# Nanobody substitutions against a molybdopterin-binding protein

The target is an oxidoreductase molybdopterin-binding domain-containing protein from Hyphomicrobiales, possibly a single domain of it.

Target sequence: MRFDTFPGALSGLLALASMAVAAYTDPSVLTIEGDQRTVSDRYPVERLRSDFDNVEIETRTPWTKEDETIKFRGPRIADVLRRHGLQGDKSVQFIAYDNFTSEILLEEIQSYQPIFAIDRACVSADVQSGRCKTDQEFTPLSPEEQGPVFLVWPYDQLPAEYVPARNSIWVWFVVAVRPVE

Starting nanobody, numbered sequentially along the chain: AVQLQASGGGFVQPGGSLRLSCAASGFTFDDYSMGWFRQAPGKEREFVSMISHFFGITHYEDSVKGRFTISRDNSKNTVYLQMNSLRAEDTATYYCAAVGPSRFLLLEEDYDYWGQGTQVTVSS

In silico complex, binder last:
């Protein structure tokens, strides 16, 4: 009753603008949204690492060399969706930091078990550069590596026609996931 | 009107170097991913390299990786291709191309805007 009834349209407009800007200002934070873009939770990368079982996938991507793989680590997308009640939707929409969007079927997610990759295995060059310590196994994905949160799929388990026709499912710098309205 | 003006081609001996430039106008350069493609006589146009609009993510066709370097200067609305250790098979017309935010960056049909190209000839 309070302030919403006295220039409530103006207050509502300001609130919508503020919410939209605040939602996607940090590529290291994944926002889980419900219907009509309501916020269910926000996951800094550290919470994705701590709040879910993380799994490892050693795989190619559409942008790696044909004979080259990277060992990625992160929670299964299906597990994150289930915690937030999105496991029953037909599809969900992923939003990247650069406003690229991709709609992905739950059937694909359930069939191939992609991850929100947040880490990759250290290689010897990382120790030489100081990015990894000598006994460090993993390092967080950088934006230059399509992180901090990168949708990673088990490349060799996918149907052959997925690359390049469905490169859109490897979503870079993911900042939000929401139901399709 | 969108324009992409490629330049810097020429004749060079094997093992030599060239730097191509592509000046862009008519769109907000910072919002566009840029690519280089090449076409040798009698062949289809093929992907060479791309650089994304955000974070400078790069990718290279396998035969040029380690020899070619793509870069961009947003203050000059220009993308570059530094070509080192040139070989006869690098002889082609080189084209720059542009597309907005996309993950489809590796194929000719993924790009919306094209320059007229610049000729590179590598011969002994």
């Amino acid at each position: 009753m309070r302030f919403d009834t006295f220039p409530g349209a103006l207050s509502g407009l300001l609130a919508l603008a503020s919410m939209a800007v605040a939602a996607y200002t940090d590529p290291s934070v994944l926002t889980i949204e419900g219907d009509q873009r309501t916020v269910s939770d926000r996951y800094p990368v550290e919470r994705l690492r701590s709040d879910f079982d993380n799994v490892e996938i050693e795989t190619r991507t559409p942008w790696t060399k044909e004979d080259e793989t990277i060992k990625f680590r992160g929670p299964r997308i299906a597990d994150v969706l289930r915690r937030h009640g999105l496991q029953g939707d037909k599809s969900v929409q992923f939003i990247a930091y650069d406003n690229f969007t991709s709609e992905i079927l739950l059937e694909e997610i359930q069939s191939y078990q992609p991850i929100f990759a947040i880490d990759r295995a250290c290689v010897s060059a990382d120790v030489q550069s100081g990015r990894c310590k000598t006994d460090q196994e993993f390092t967080p994905l950088s934006p230059e590596e399509q992180g901090p949160v990168f949708l990673v799929w088990p490349y060799d388990q996918l149907p052959a026609e997925y690359v390049p026709a469905r490169n859109s499912i490897w979503v870079w710098f993911v900042v939000a996931v929401r139901p399709v309205e | 009107a969108v324009q992409l003006q490629a330049s810097g081609g020429g004749f060079v001996q094997p093992g030599g170097s060239l730097r191509l430039s592509c000046a862009a106008s008519g769109f907000t350069f910072d919002d566009y991913s840029m690519g280089w493609f090449r076409q040798a006589p009698g062949k289809e146009r093929e992907f060479v390299s791309m650089i994304s609009h955000f974070f400078g993510i790069t990718h290279y066709e396998d035969s040029v990786k380690g020899r070619f370097t793509i870069s961009r200067d947003n203050s000059k609305n220009t993308v570059y291709l530094q070509m080192n250790s040139l070989r006869a098979e690098d002889t082609a017309t080189y084209y720059c191309a542009a597309v907005g935010p996309s993950r489809f960056l590796l194929l000719e049909e993924d790009y919306d805007y094209w320059g007229q190209g610049t000729q590179v000839t590598v011969s002994s």

All structures and binding outcomes here are computed, and none has been measured.

1. R103->F scores far below the starting design. In the nanobody's CDR3 loop, R103 forms a salt bridge with the target's D98 and lies against its W63, F100 and W172. Arginine suits such a site because it can pair with an acid while resting on aromatic rings. The variant cannot be placed on the target with confidence, but losing the positive charge is a likely cause of the drop. The start remains the running best.

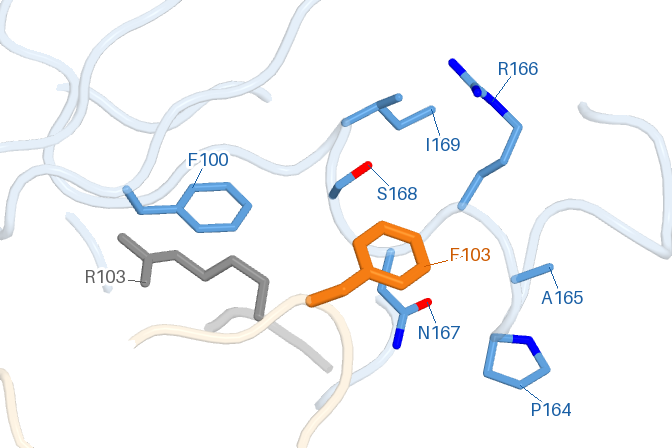
R103->F is overlaid on the earlier design's pose near target residues F100, P164 and N167, with the old side chain in gray, the new one in orange and the target's residues in blue. These views use one predicted model apiece and draw its polar contacts as dashes; the text goes by what most predictions agree on, which may be fewer bonds.

2. F54->Y + F55->Y lands far below the running best. These CDR2 neighbors both touch the target's Y97 and F173, with F54 also reaching D98 and F55 reaching P143. Tyrosine adds a hydroxyl to each ring, which can be costly to bury without a hydrogen-bond partner. That may be the trouble here, although the new contacts are uncertain and the round does not separate the two substitutions.

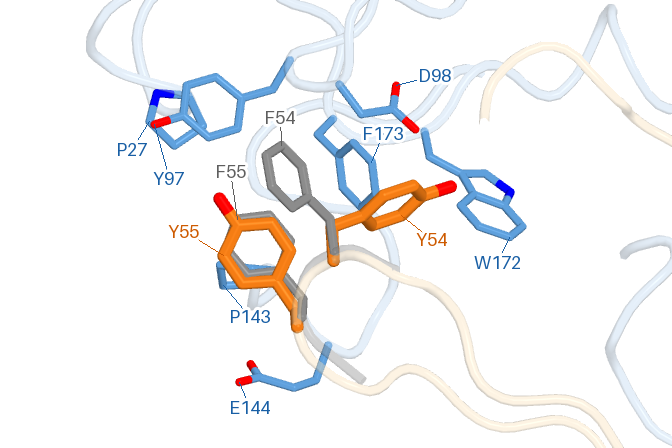
F54->Y + F55->Y is laid onto the earlier pose beside target residues Y97, D98, P143 and F173.

3. With R103->Y, the design scores far below the running best. Tyrosine can donate a hydrogen bond, but it has no charge to replace arginine's salt bridge to the target's D98. No reliable binding geometry emerges. Together with round 1, this suggests that an aromatic ring is a poor substitute for arginine here, despite the aromatic target residues around it.

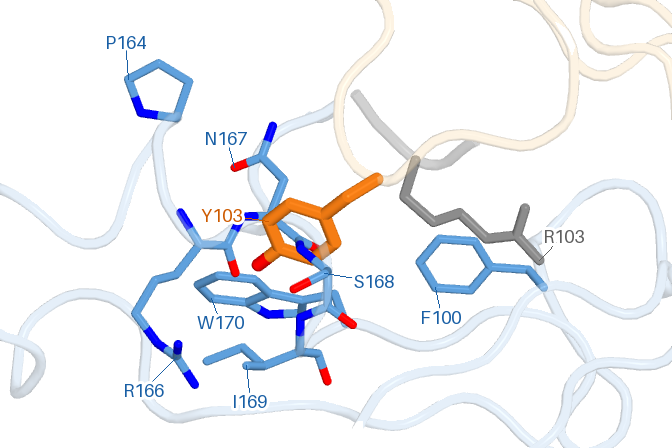
R103->Y is superimposed on the earlier pose, with target residues F100, R166, N167 and W170 nearby.

4. H53->L + L106->F comes in below the running best. H53, in CDR2, hydrogen-bonds to the target's D98, while L106, in CDR3, rests on the target's W63. A leucine side chain cannot make that hydrogen bond, and phenylalanine needs more room than the leucine it replaces. Either change could be responsible, and the modelled complex is too uncertain to say which.

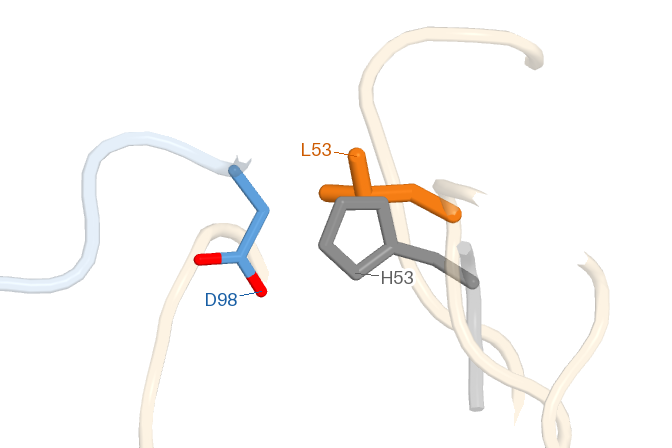
H53->L is shown next to the target's D98.

5. L105->P scores below the running best. L105 gives CDR3 a nonpolar contact with the target's W172. Proline has a shorter reach and restricts the backbone, so it may give up that contact or bend the loop. Both ideas are inferences, since the variant has no dependable placement.

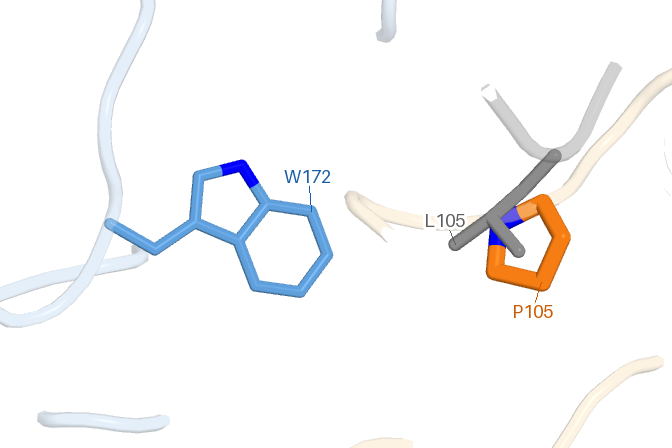
L105->P appears beside the target's W172.

6. H59->D puts the design below the running best. At the end of CDR2, H59 lies against the target's W63 and hydrogen-bonds to that residue's backbone. Aspartate is shorter, negatively charged and has no ring, so it probably cannot fill both roles. Where it would sit is unresolved.

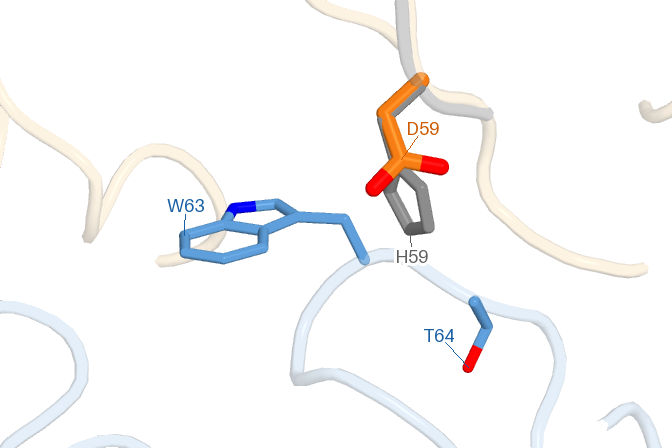
H59->D is mapped onto the earlier pose alongside target residues W63 and T64.

7. The pair F54->Y + L107->F scores below the running best. F54 normally meets the target's Y97, D98 and F173, and L107, in CDR3, leans on the target's P164. The added hydroxyl or the larger side chain at 107 may fit poorly, but there is no trustworthy model of the new contacts. The drop is smaller than in round 2, which hints that F55->Y contributed to the loss there.

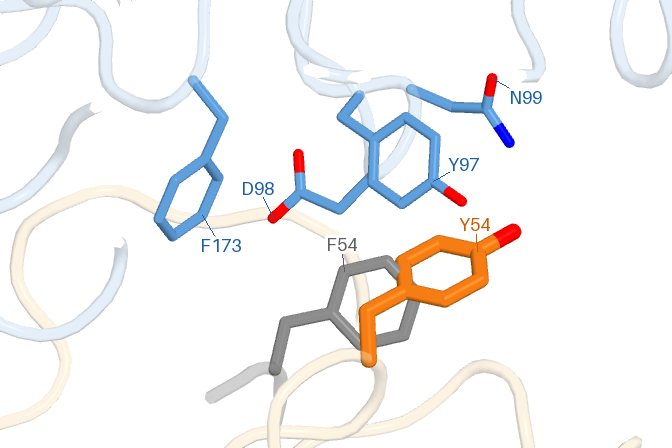
F54->Y is drawn with target residues Y97, D98, N99 and F173.

8. L105->D + L106->I falls below the running best. The two leucines cover target tryptophans, L105 on W172 and L106 on W63. Aspartate brings a charge to a nonpolar contact, while isoleucine keeps the chemistry and moves the branch closer to the backbone. The aspartate looks like the harsher change, though it is not tested alone and the variant's position on the target is unclear.

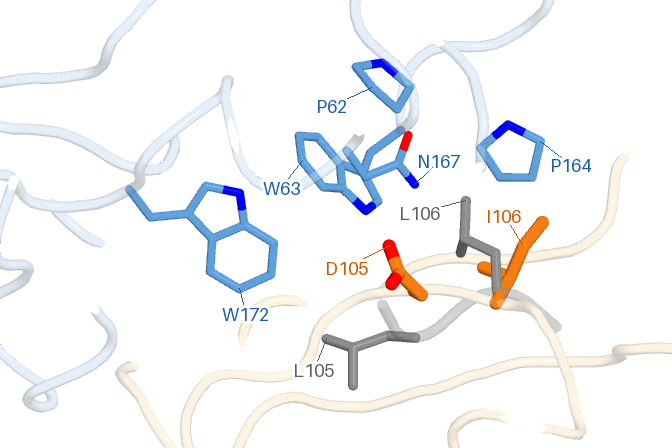
L105->D + L106->I is set onto the earlier pose among target residues P62, W63, P164 and W172.

9. Combining F54->Y + L106->F gives a design that scores below the running best. The substitutions alter the CDR2 contact with the target's Y97, D98 and F173 and the CDR3 contact with its W63, and the prediction does not settle on a convincing complex. Each has now appeared in more than one losing combination. That makes both suspect, without establishing what either does alone.

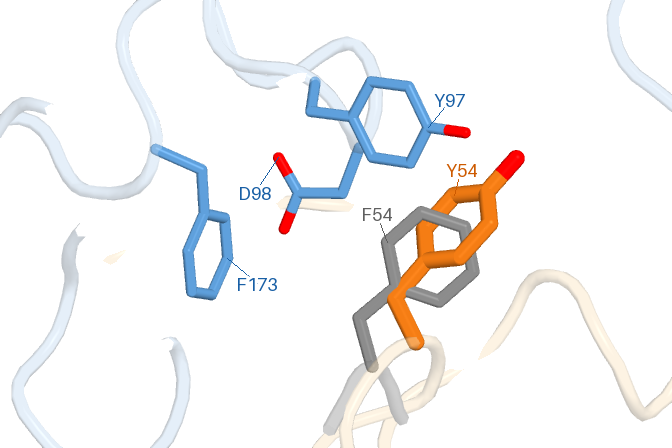
F54->Y is seen against target residues Y97, D98 and F173.

10. F54->L + F55->Y scores far below the running best. Of the two rings that meet the target's Y97 and F173, one becomes a smaller aliphatic group and the other gains a hydroxyl. Their new contacts cannot be read reliably. Both rounds containing F55->Y show large losses, which suggests that the target patch formed by Y97, P143 and F173 prefers a plain phenyl ring, although position 54 changes both times too.

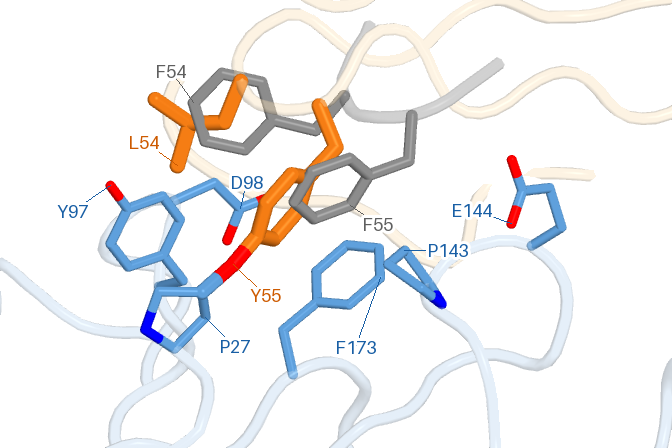
F54->L + F55->Y is shown with target residues Y97, D98, P143 and F173.

11. F104->P scores above the running best. In CDR3, F104 lay against the target's A165, N167 and S168. Proline keeps the N167 contact and also meets the target's W63, to which the binder's backbone at 104 now makes a hydrogen bond. Its rigid ring may hold the loop in a shape that favors this bond. Elsewhere, the binder's F54 loses touch with the target's F173. Proline lowered the result just one position away in round 5, so its effect depends closely on where it sits. F104->P is carried forward.

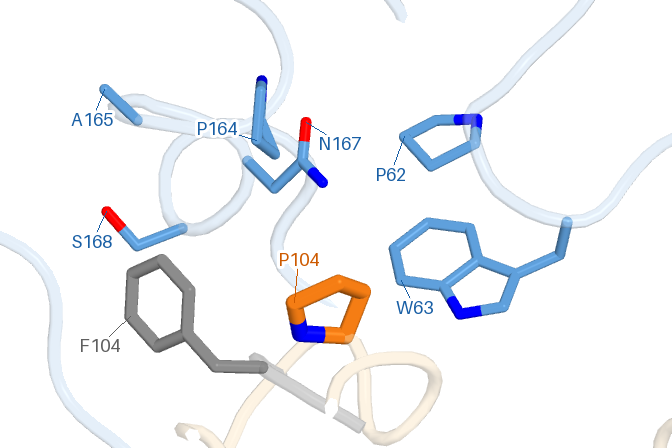
F104->P is pictured among target residues W63, A165, N167 and S168.

12. P101->L lifts the design above the running best. P101, also in CDR3, rested on the target's F100, and the leucine only grazes D98 and F100, so its own contacts do not explain the gain. Farther off, the binder's F54 regains the target's F173, and L106 picks up the target's P62. Removing this proline may let the loop settle differently. The running best now carries P101->L + F104->P.

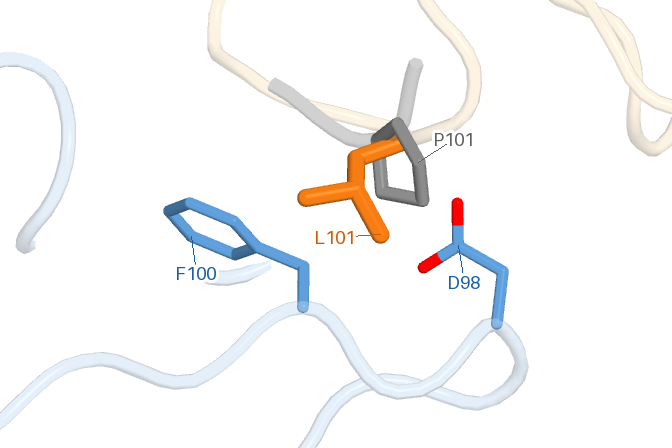
P101->L is displayed beside target residues D98 and F100.

13. H59->Y ends up far below the running best. Tyrosine keeps a ring to offer the target's W63, but it is longer than histidine and puts its hydrogen-bond donor elsewhere. The variant yields no clear binding mode. With aspartate also scoring lower in round 6, a reasonable reading is that histidine has the size and geometry to touch W63 and bond to its backbone at once.

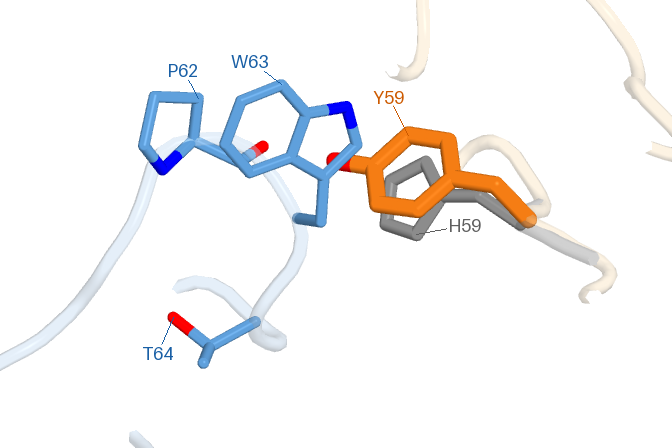
H59->Y is overlaid on the earlier pose next to target residues P62, W63 and T64.

14. F54->M + P104->H scores above the running best. Methionine keeps the contacts with the target's Y97 and D98 but lets go of F173. At 104, proline's backbone bond to the target's W63 and its contact with N167 give way to a histidine that hydrogen-bonds to the backbone of the target's P164 and lies against A165. The binder's H59 also gains the target's T64, and its framework residue D62 meets the target's K65. The new hydrogen bond, methionine's flexibility or these wider shifts could each help, so neither substitution can take the credit alone. Both are kept.

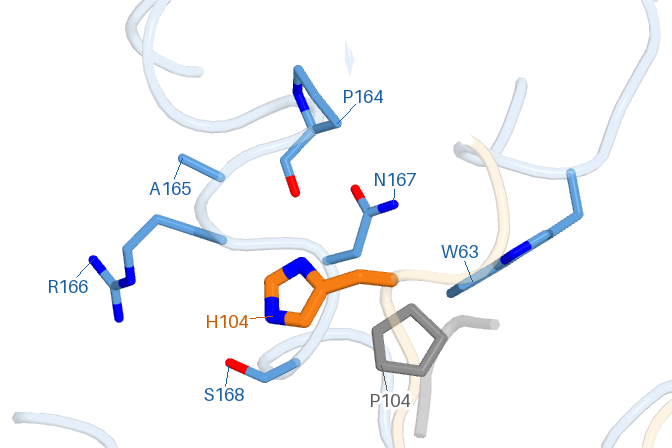
P104->H is shown near target residues W63, P164, A165 and N167.

15. M54->L scores below the running best. Methionine touches both Y97 and D98 on the target, whereas leucine touches only Y97. The binder's L101 gains a contact with the target's N99, but H59 loses T64. The shorter, branched leucine appears less able to span this site than methionine, or the earlier phenylalanine, which also reached D98. M54 stays.

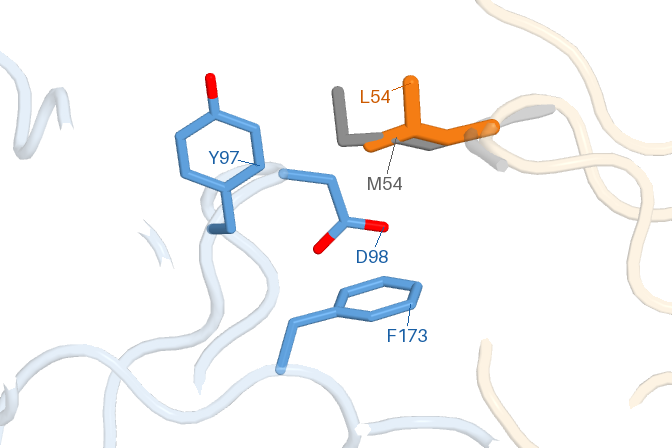
M54->L is drawn beside target residues Y97, D98 and F173.

The best design overall comes from round 14 and differs from the start by F54->M + P101->L + F104->H. It scores far above the start, and its interface is predicted with moderate confidence.

Final nanobody: AVQLQASGGGFVQPGGSLRLSCAASGFTFDDYSMGWFRQAPGKEREFVSMISHMFGITHYEDSVKGRFTISRDNSKNTVYLQMNSLRAEDTATYYCAAVGLSRHLLLEEDYDYWGQGTQVTVSS

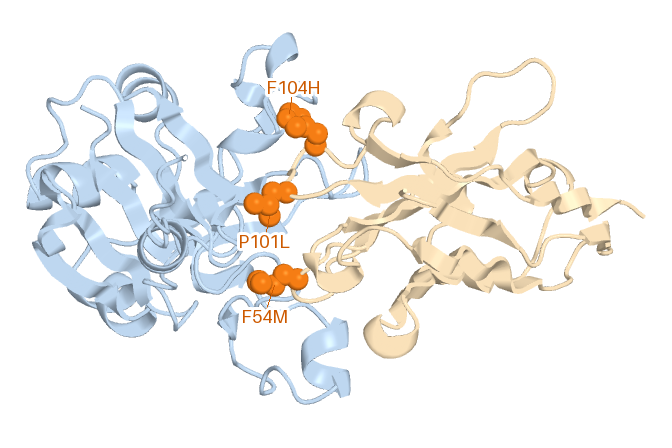
The whole final complex shows the target in pale blue and the binder in pale orange, with the side chains that differ from the start as orange spheres.

For this target, the predictions favor a few well-placed polar groups among nonpolar contacts. The target's D98 is met by a salt bridge from the binder's R103 and a hydrogen bond from H53. Histidines at binder positions 59 and 104 bond to the target's backbone at W63 and P164, respectively. Single substitutions give the clearest support to R103 and H59. Position 104 is more adaptable, with proline and histidine each appearing in an improved design.

Around these, the models favor hydrophobic side chains. In CDR2, F55 covers the target's Y97, P143 and F173, the unvaried I57 lies on its W172 and F173, and position 54 does best with enough reach to touch both Y97 and D98. In CDR3, leucines at 105, 106 and 107 meet the target's W172, W63 and P164, and leucine is preferred to proline at 101.

The predictions argue against phenylalanine or tyrosine at 103, aspartate or tyrosine at 59, proline at 105 and leucine at 54. Tyrosine at 54 or especially 55, leucine at 53, aspartate at 105, isoleucine at 106 and phenylalanine at 106 or 107 also look unfavorable, though that evidence comes only from paired substitutions.